# A nanobody against an alpha-isopropylmalate synthase regulatory domain

The target was a Bacillaceae protein containing an alpha-isopropylmalate synthase regulatory domain, and the sequence used may represent just one domain of it. The site spanned strands rich in lysine, arginine and threonine, together with a neighbouring helix.

Target sequence: MKYYSDNFYELIDLQVISNPIFPSASVKIKKGNQIFMSSTFGSGPIDALYSSIKEIIDLDIKLLEYKIRSVSRGKEALGKVKLQVDYKGEKYIAKTTDTDVIKSSALAYINVVNSNVVGNLLPV

Starting nanobody (VHH): EVQLQESGGGLVQAGGSLRLSCAASGRTSSINNMGWFRQAPGKEREFVAEIYVGIPTAYYADSVKGRFTISRDNAKNTVYLQMNSLKPEDTAVYYCAAETVYDDDYSYWGQGTQVTVSS

Structure prediction before any mutation:
Amino acid sequence: MKYYSDNFYELIDLQVISNPIFPSASVKIKKGNQIFMSSTFGSGPIDALYSSIKEIIDLDIKLLEYKIRSVSRGKEALGKVKLQVDYKGEKYIAKTTDTDVIKSSALAYINVVNSNVVGNLLPV
Amino acid sequence: EVQLQESGGGLVQAGGSLRLSCAASGRTSSINNMGWFRQAPGKEREFVAEIYVGIPTAYYADSVKGRFTISRDNAKNTVYLQMNSLKPEDTAVYYCAAETVYDDDYSYWGQGTQVTVSS
Repeated sequence: MKYYSDNFYELIDLQVISNPIFPSASVKIKKGNQIFMSSTFGSGPIDALYSSIKEIIDLDIKLLEYKIRSVSRGKEALGKVKLQVDYKGEKYIAKTTDTDVIKSSALAYINVVNSNVVGNLLPV
Repeated sequence: EVQLQESGGGLVQAGGSLRLSCAASGRTSSINNMGWFRQAPGKEREFVAEIYVGIPTAYYADSVKGRFTISRDNAKNTVYLQMNSLKPEDTAVYYCAAETVYDDDYSYWGQGTQVTVSS
């Protein structure tokens, strides 16, 4: 069941290895009825994660700002990720929360893509 | 710049269902997430549920998991809270809230709608 449209990306699963020598990430992402998987290395775990997502979502998105902070929802401490990107000369922001900050980071990237490629969020 | 209008509150018997609506207007394209909070007399306002614009992610307070469902209609900028299996403990004023991409937390609030669950 789609939340927005058939062109929306949906994070299915991820794995991030924070190895100090070879940070790496794998992601499984759905678009419509198709499943895509990618694995990459990066200079850090978040860089690897975003590189893996970029292999599937082949858009010229440049990361301008990545911030995390802790927030509370009831008894749970959540990692809130704020992502600011440049896409075709415009700046966009998306925020997500999750108990897993790595998952929150992937969801923030997916959110900014869905909102600006197939959605209606205003640029910054 | 964002205005929120709740509706759908009322009196319902325990075990019953109620659907709240929250229509957003104004600068709605800046909304990142929307949520529902509630406040019973003499208690602090508490989180109930929230939903994000660009991903199919929703979060619920433990006390409502499995009974309440938050959903969003992007075309109408409207968020719903379907409340099933209602209990007297759910009696409260329910507030819709929105957080924009520019805010650090929820900064826009509706006036609230009363939900009363009788035994």

Residues are numbered sequentially along each chain, not by an antibody scheme. Initially, the binder's CDR2 loop lay against target Lys95 to Asp98 and the helix from Leu107 to Asn114. CDR1 also reached target Lys95, while the acidic CDR3 faced target Arg69, Lys80 and Lys95.

All structures and outcomes described here were computed, and none was tested by experiment. Each mutant added a pair of script-chosen substitutions to the running best, and they were carried forward only if it ranked higher.

## CDR2 between strand and helix

The first mutant had leucine in place of Tyr52 and histidine in place of Tyr106. Tyr52 had rested against target Lys95 and Thr96 and hydrogen-bonded to Thr97, whereas Tyr106, in CDR3, only grazed target Arg73. The mutant ranked far lower than the starting design. No reliable pose emerged, but leucine offers neither a ring nor a hydroxyl, so a lost hold on the strand was a plausible cause.

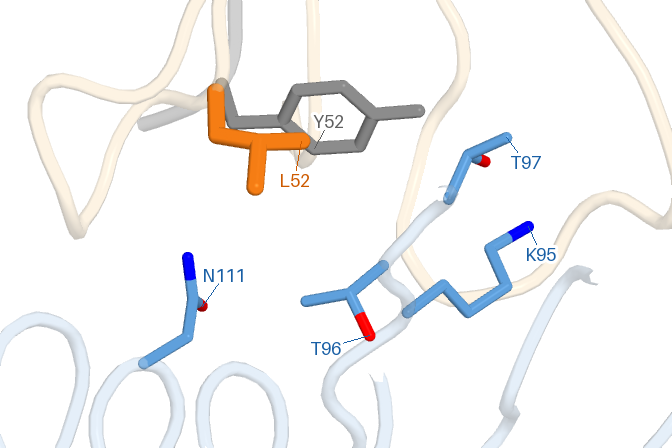
Leucine in place of Tyr52 near target Lys95, Thr96 and Thr97, with the old side chain gray, the new one orange and target residues blue. In every panel, a dashed line is a polar contact in that particular model; some don't hold up in repeat predictions, and the text doesn't count them.

Next came phenylalanine in place of both Ile55 and Pro56. The isoleucine had nestled among target Thr96, Leu107, Ile110 and Asn111, while the proline had no consistent partner. This pair scored far below the running best. The binder could not be placed with confidence, perhaps because a rigid ring did not fit the space isoleucine had occupied.

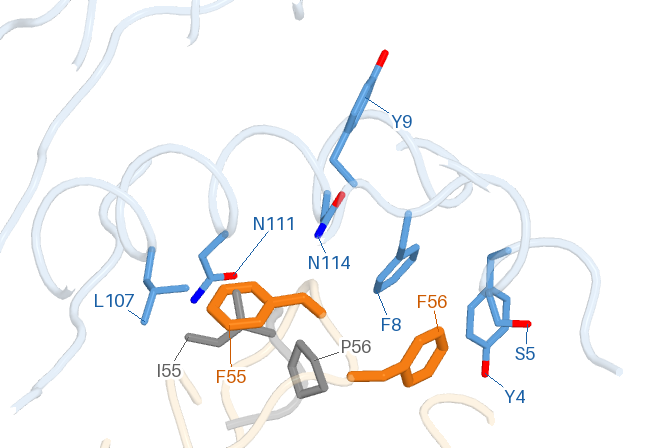
Phenylalanine in place of Ile55 and Pro56, near target Tyr4, Phe8, Leu107 and Asn111.

Leucine in place of Gly54 was paired with serine in place of Thr57. The glycine backbone had hydrogen-bonded to target Asn111 and Asn114, and the threonine brushed target Leu107. The mutant was expected to be a weaker binder. Leu54 met target Asn114, Ser115 and Asn120 but lost the bond to Asn111, suggesting that the added packing did not repay the disturbance.

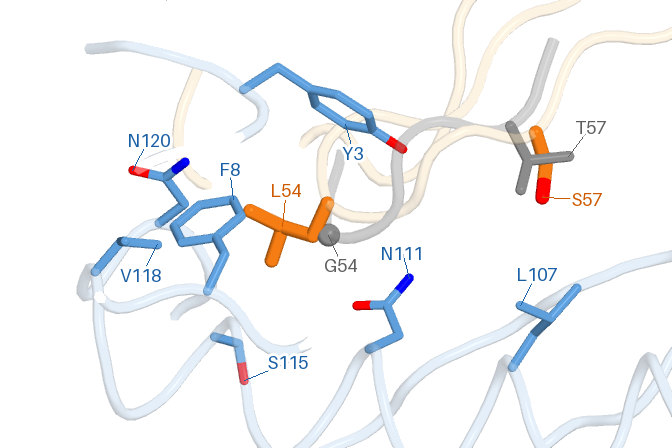
Leucine in place of Gly54 and serine in place of Thr57, near target Leu107, Asn111, Ser115 and Asn120.

Another mutant carried phenylalanine in place of Tyr52, the hydrogen-bond partner of target Thr97, and methionine in place of Glu99, which had formed salt bridges from CDR3 to target Lys80 and Lys95. It underperformed in silico. Phe52 still lay along the strand but lacked the bond to Thr97, and neutral Met99 made only glancing contacts. These polar losses probably outweighed new CDR2 contacts with target Tyr4.

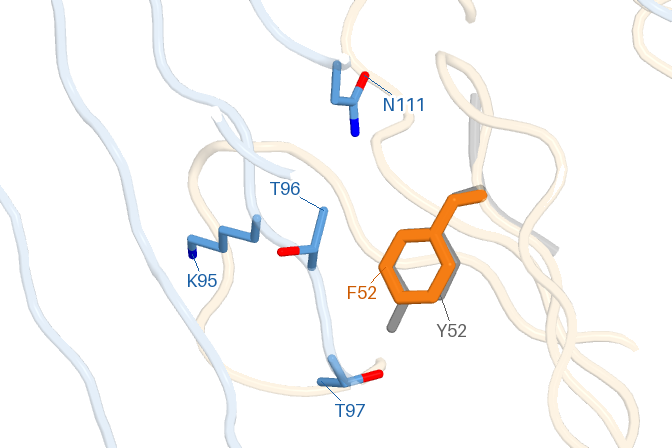
Phenylalanine in place of Tyr52, beside target Lys95, Thr96 and Thr97.

## The charged edges and the CDR2 contacts

Arginine in place of Pro56 came with glutamate in place of Asp104. The proline had made no lasting contact, and the CDR3 aspartate had bonded to target Arg69 and Lys80 through its backbone. This mutant ranked higher and became the running best. Arg56 lay against target Phe8 and formed a salt bridge with Glu10, while Glu104 kept the backbone bonds and added a bridge to target Arg69. Both longer side chains apparently reached opposite charges, though neither could be credited alone.

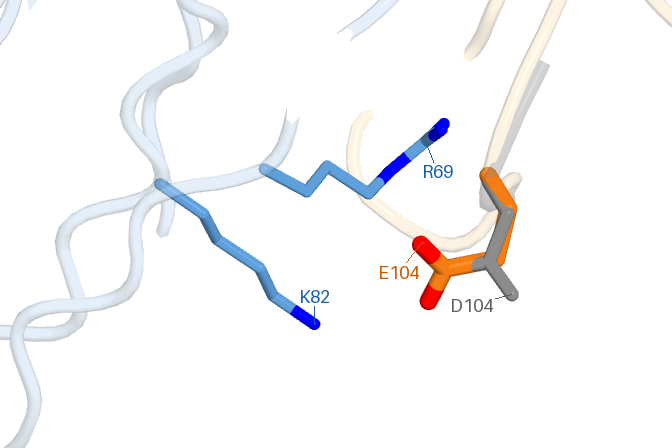
Glutamate in place of Asp104, near target Arg69 and Lys82.

Leucine in place of Gly54 was then combined with proline in place of Tyr102. The glycine had bonded to target Asn111 and Asn114, and the CDR3 tyrosine by now only skimmed target Lys95. The pair was predicted to destabilize the complex severely. Without a dependable pose the cause stayed uncertain, although proline restricts the backbone and may have distorted CDR3.

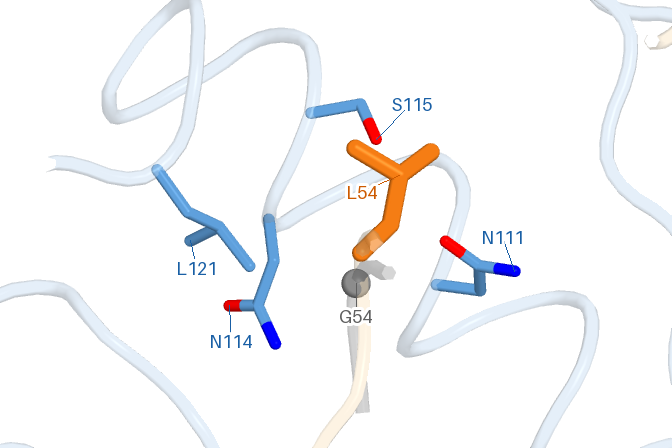
Leucine in place of Gly54, overlaid on the earlier design's pose near target Asn111, Asn114 and Ser115.

Within CDR3, leucine was put in place of Glu104 and lysine in place of Tyr106. The glutamate had engaged target Arg69 and Lys80, and the tyrosine had lightly touched target Arg73. The ranking hardly changed, so the running best stood. Neither new residue held a steady contact, and binder Tyr52 lost some of its own, but binder Asp105 took up a salt bridge with target Arg69, possibly in compensation.

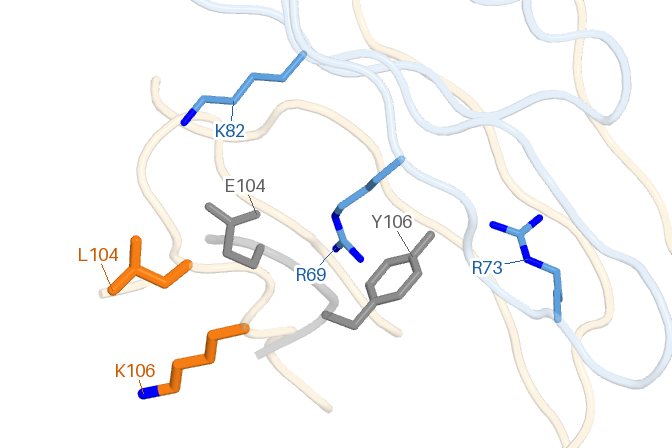
Leucine in place of Glu104 and lysine in place of Tyr106, near target Arg69, Arg73 and Lys82.

The following mutant had glycine in place of both Tyr52 and Asp105. The tyrosine had contacted target Lys95, Thr96 and Thr97, and the aspartate had paired with target Arg73. It scored far below the running best, and no trustworthy pose was found. Removing both side chains while making their loops more flexible could account for that.

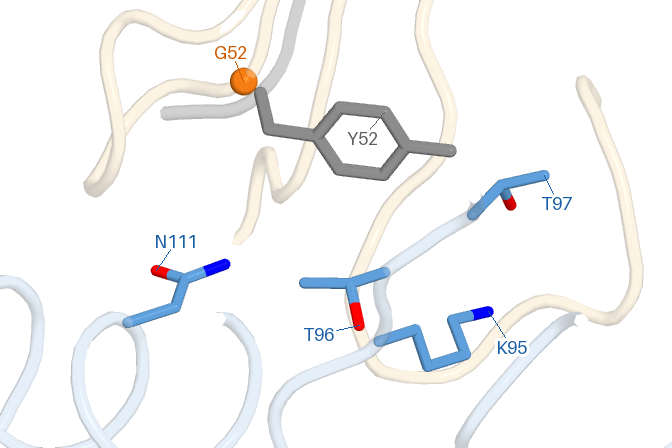
Glycine in place of Tyr52, near target Lys95, Thr96 and Thr97.

## CDR1, the helix and the neighbouring strands

Glutamine in place of Asn32 accompanied glutamate in place of Tyr106. Asn32, in CDR1, had leaned on target Lys95 and bonded to its backbone, while Tyr106 sat just within reach of target Arg73. The result ranked lower. Gln32 kept those contacts and added target Ala94, but Glu106 found no partner and binder Glu99 lost its hold on target Lys95. Extra negative charge may have unsettled the already acidic CDR3.

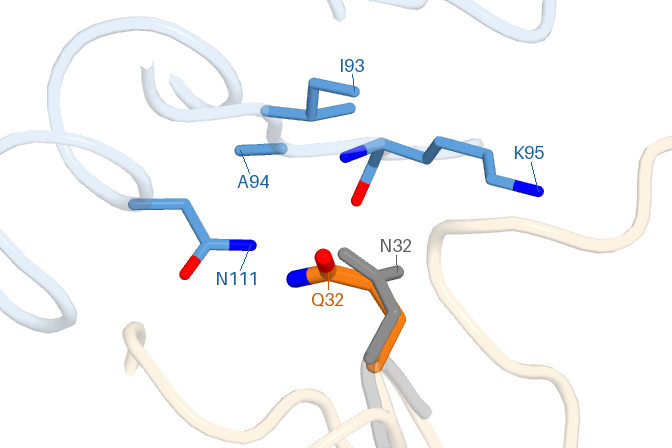
Glutamine in place of Asn32, near target Ile93, Ala94 and Lys95.

Phenylalanine in place of Gly54 was tried with serine in place of Thr57. The glycine had offered only backbone bonds to target Asn111 and Asn114, and the threonine a faint contact with target Leu107. This mutant outperformed the running best in silico, and both substitutions were kept. Phe54 settled against target Phe8, Asn114 and Ser115 and retained the bond to Asn114, while Ser57 remained peripheral. Since Ser57 had also accompanied the unfavorable Leu54, the flat aromatic ring was the likelier contributor, although the backgrounds differed.

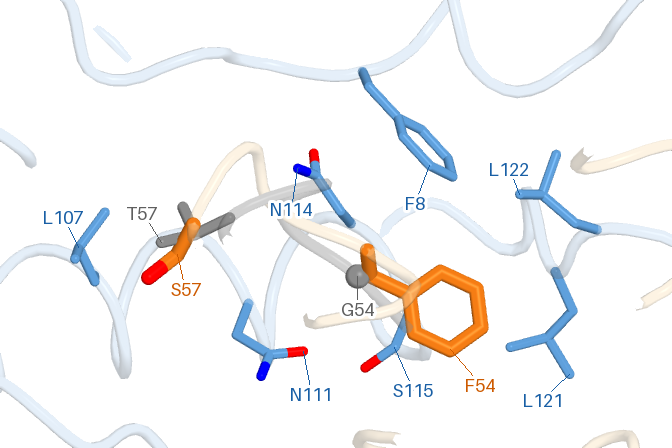
Phenylalanine in place of Gly54 and serine in place of Thr57, near target Phe8, Leu107, Asn114 and Ser115.

Then came glycine in place of Ser29, a CDR1 residue with no regular partner, and arginine in place of Glu50, a CDR2 residue salt-bridged to target Arg73. A much weaker binder was predicted. Gly29 just reached target Asn120, Arg50 merely brushed target Thr97, and binder Asn32, Tyr52 and Ile55 all lost contacts. Reversing the charge opposite a target arginine was the most likely cause.

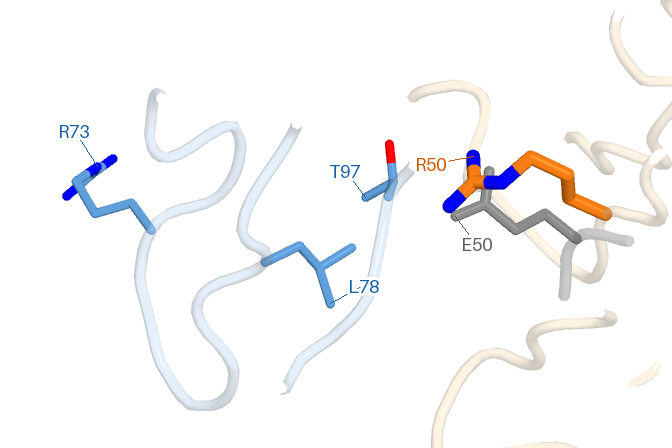
Arginine in place of Glu50, near target Arg73, Leu78 and Thr97.

Glutamine in place of Asn32 returned, now with serine in place of Thr100. Asn32 had bonded to target Lys95 and Asn111, and the backbone of Thr100 to the same lysine. The mutant scored above the running best and replaced it. Gln32 linked the backbone of target Ile93 and Lys95 to Asn111 and Ser115, and binder Val101 took over the bond that position 100 gave up. Glutamine's reach from strand to helix probably helped, even as binder Glu99 lost its bridge to target Lys95, but its earlier showing suggested that context mattered.

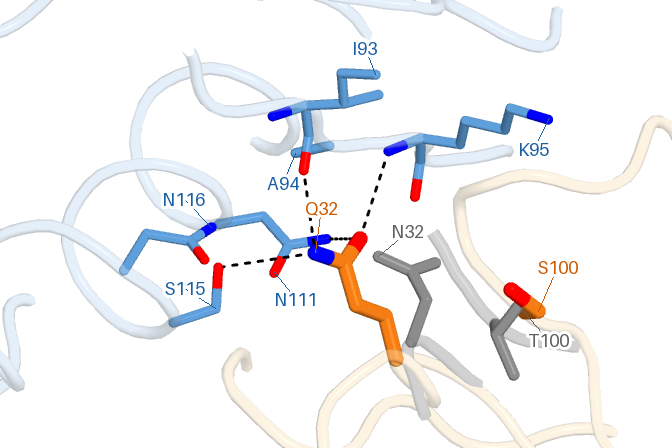
Glutamine in place of Asn32 and serine in place of Thr100, near target Ile93, Lys95, Asn111 and Ser115.

Isoleucine in place of Val101 was joined by serine in place of Asp103. Both old residues had made backbone bonds to target Lys95, and the valine also touched target Ile93. The mutant ranked about level and was not adopted. Ile101 kept the hydrophobic contact and Ser103 the backbone bond, while binder Ser100 picked up the bond lost at 101. Reliance on main-chain atoms may explain this tolerance.

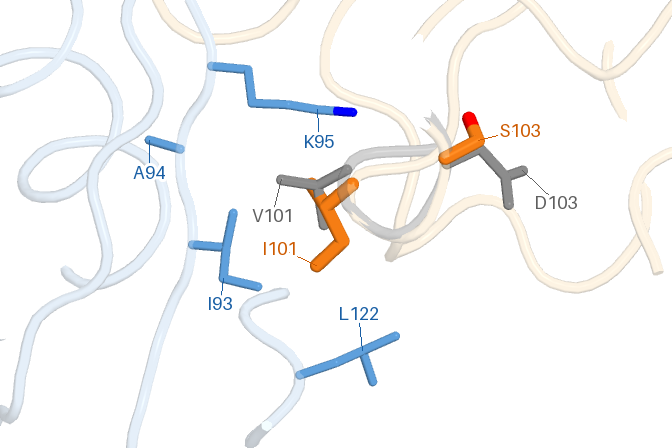
Isoleucine in place of Val101 and serine in place of Asp103, near target Ile93, Ala94 and Lys95.

## The CDR2 face and its flanking loops

Tyrosine in place of Ser29 was combined with leucine in place of Phe54. The serine had lacked a stable contact, whereas the ring had lain against target Tyr3, Phe8, Asn114 and Ser115. The mutant ranked far lower. Tyr29 reached target Leu122, and Leu54 kept all the ring's partners except Tyr3. Lost aromatic packing may have mattered, but the contacts did not explain so large a drop.

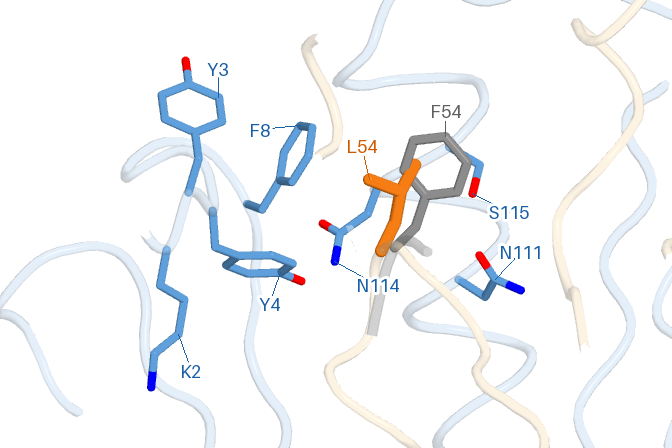
Leucine in place of Phe54, near target Tyr3, Phe8, Asn114 and Ser115.

Tryptophan was next put in place of both Ile55 and Tyr106. The isoleucine had fitted against target Leu107, Ile110 and Asn111, and the tyrosine had grazed target Arg73. This was predicted to destabilize the complex greatly, and the pose was unresolved. As with phenylalanine earlier, a bulky ring at 55 may have crowded the helix, though neither was tested alone.

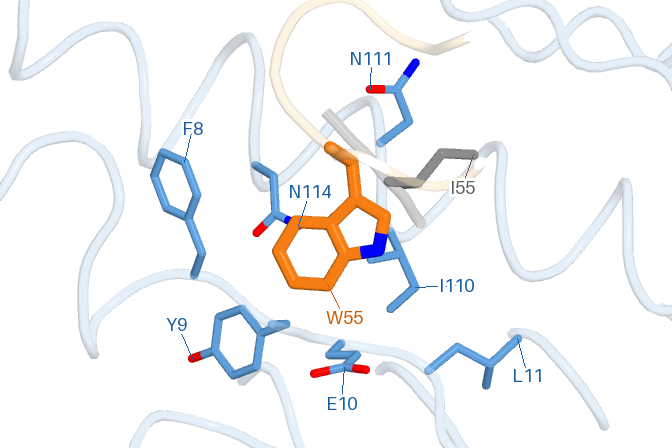
Tryptophan in place of Ile55, near target Phe8, Ile110, Asn111 and Asn114.

Asparagine in place of Ser57 came with aspartate in place of Glu99. The serine had skimmed target Thr97 and Leu107, and the glutamate had paired with target Lys80. The mutant scored below the running best. Asn57 rested on target Leu107 and Asp99 bridged target Lys80 and Lys95, while binder Glu50 lost packing and Val101 a backbone bond. This exchange offered no clear explanation.

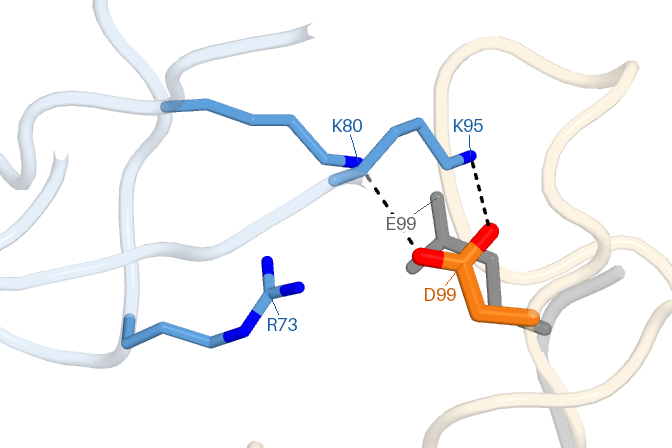
Aspartate in place of Glu99, near target Arg73, Lys80 and Lys95.

Within CDR2, leucine in place of Val53 was paired with aspartate in place of Tyr59. The valine had scarcely met target Tyr3, whereas the tyrosine had covered target Arg73, Leu78 and Thr99 and hydrogen-bonded to Glu76. In silico, the pair underperformed by a wide margin. Leu53 found no lasting partner and Asp59 sat near target Asp98, so charge repulsion probably compounded the loss of the ring.

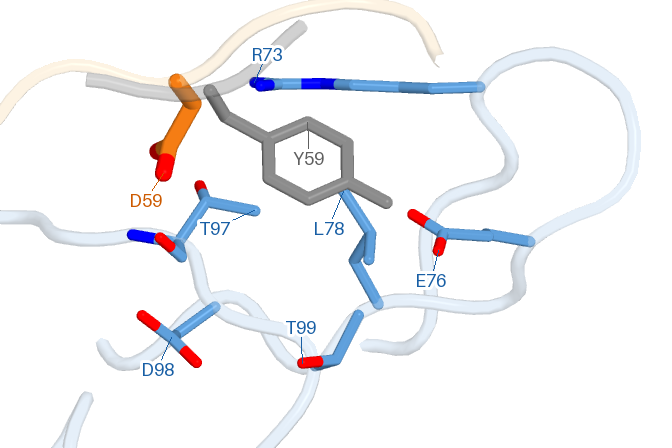
Aspartate in place of Tyr59, near target Arg73, Glu76, Leu78 and Asp98.

Glycine in place of Phe54 and aspartate in place of Glu104 restored the starting residues at both positions. Phe54 had joined target Tyr3 and Phe8 to the helix, and Glu104 had bridged to target Arg69. The mutant was expected to be a far weaker binder. Both positions still made backbone bonds, but the ring's packing and the salt bridge vanished and the pose shifted, suggesting that one or both had helped seat the binder.

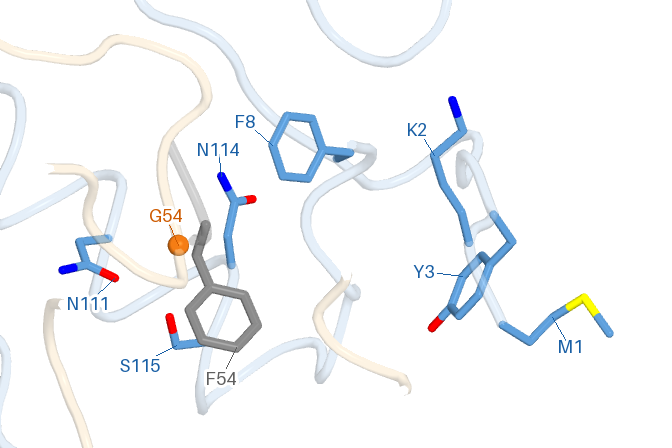
Glycine in place of Phe54, near target Tyr3, Phe8, Asn111 and Asn114.

## The interface as a whole

The best design overall carried glutamine in place of Asn32, phenylalanine in place of Gly54, arginine in place of Pro56, serine in place of both Thr57 and Thr100, and glutamate in place of Asp104. It ranked far higher than the start, and its interface was predicted with confidence.

Final sequence: EVQLQESGGGLVQAGGSLRLSCAASGRTSSIQNMGWFRQAPGKEREFVAEIYVFIRSAYYADSVKGRFTISRDNAKNTVYLQMNSLKPEDTAVYYCAAESVYDEDYSYWGQGTQVTVSS

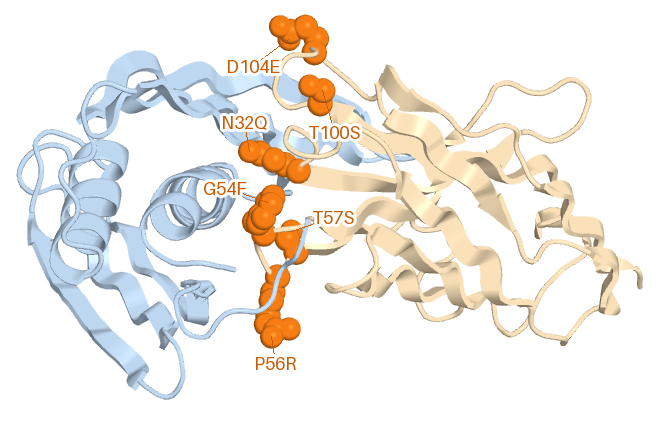
The whole final complex, with the target pale blue, the binder pale orange and side chains that differ from the start as orange spheres.

The predictions favored a binder anchored by CDR2: tyrosine at 52 bonding to target Thr97, phenylalanine at 54 against target Tyr3 and Phe8, compact isoleucine at 55 on the helix, and tyrosine at 59 over target Arg73 and Leu78. In that setting, they also favored glutamine at 32, a polar side chain long enough to span strand and helix.

Around this core, the preferred design matched charges, with binder Glu50, Glu99 and Glu104 facing target Arg73, Lys80 and Arg69 respectively, and binder Arg56 facing target Glu10. Binder positions 101, 103 and 104, which bonded through their backbones, tolerated some variation.

Because substitutions came in pairs, the cautions remain inferences. The predictions argued against removing the ring or hydroxyl at binder position 52, using leucine or returning to glycine at 54, placing aromatic bulk at 55, and putting a positive charge at 50 or a negative one at 59.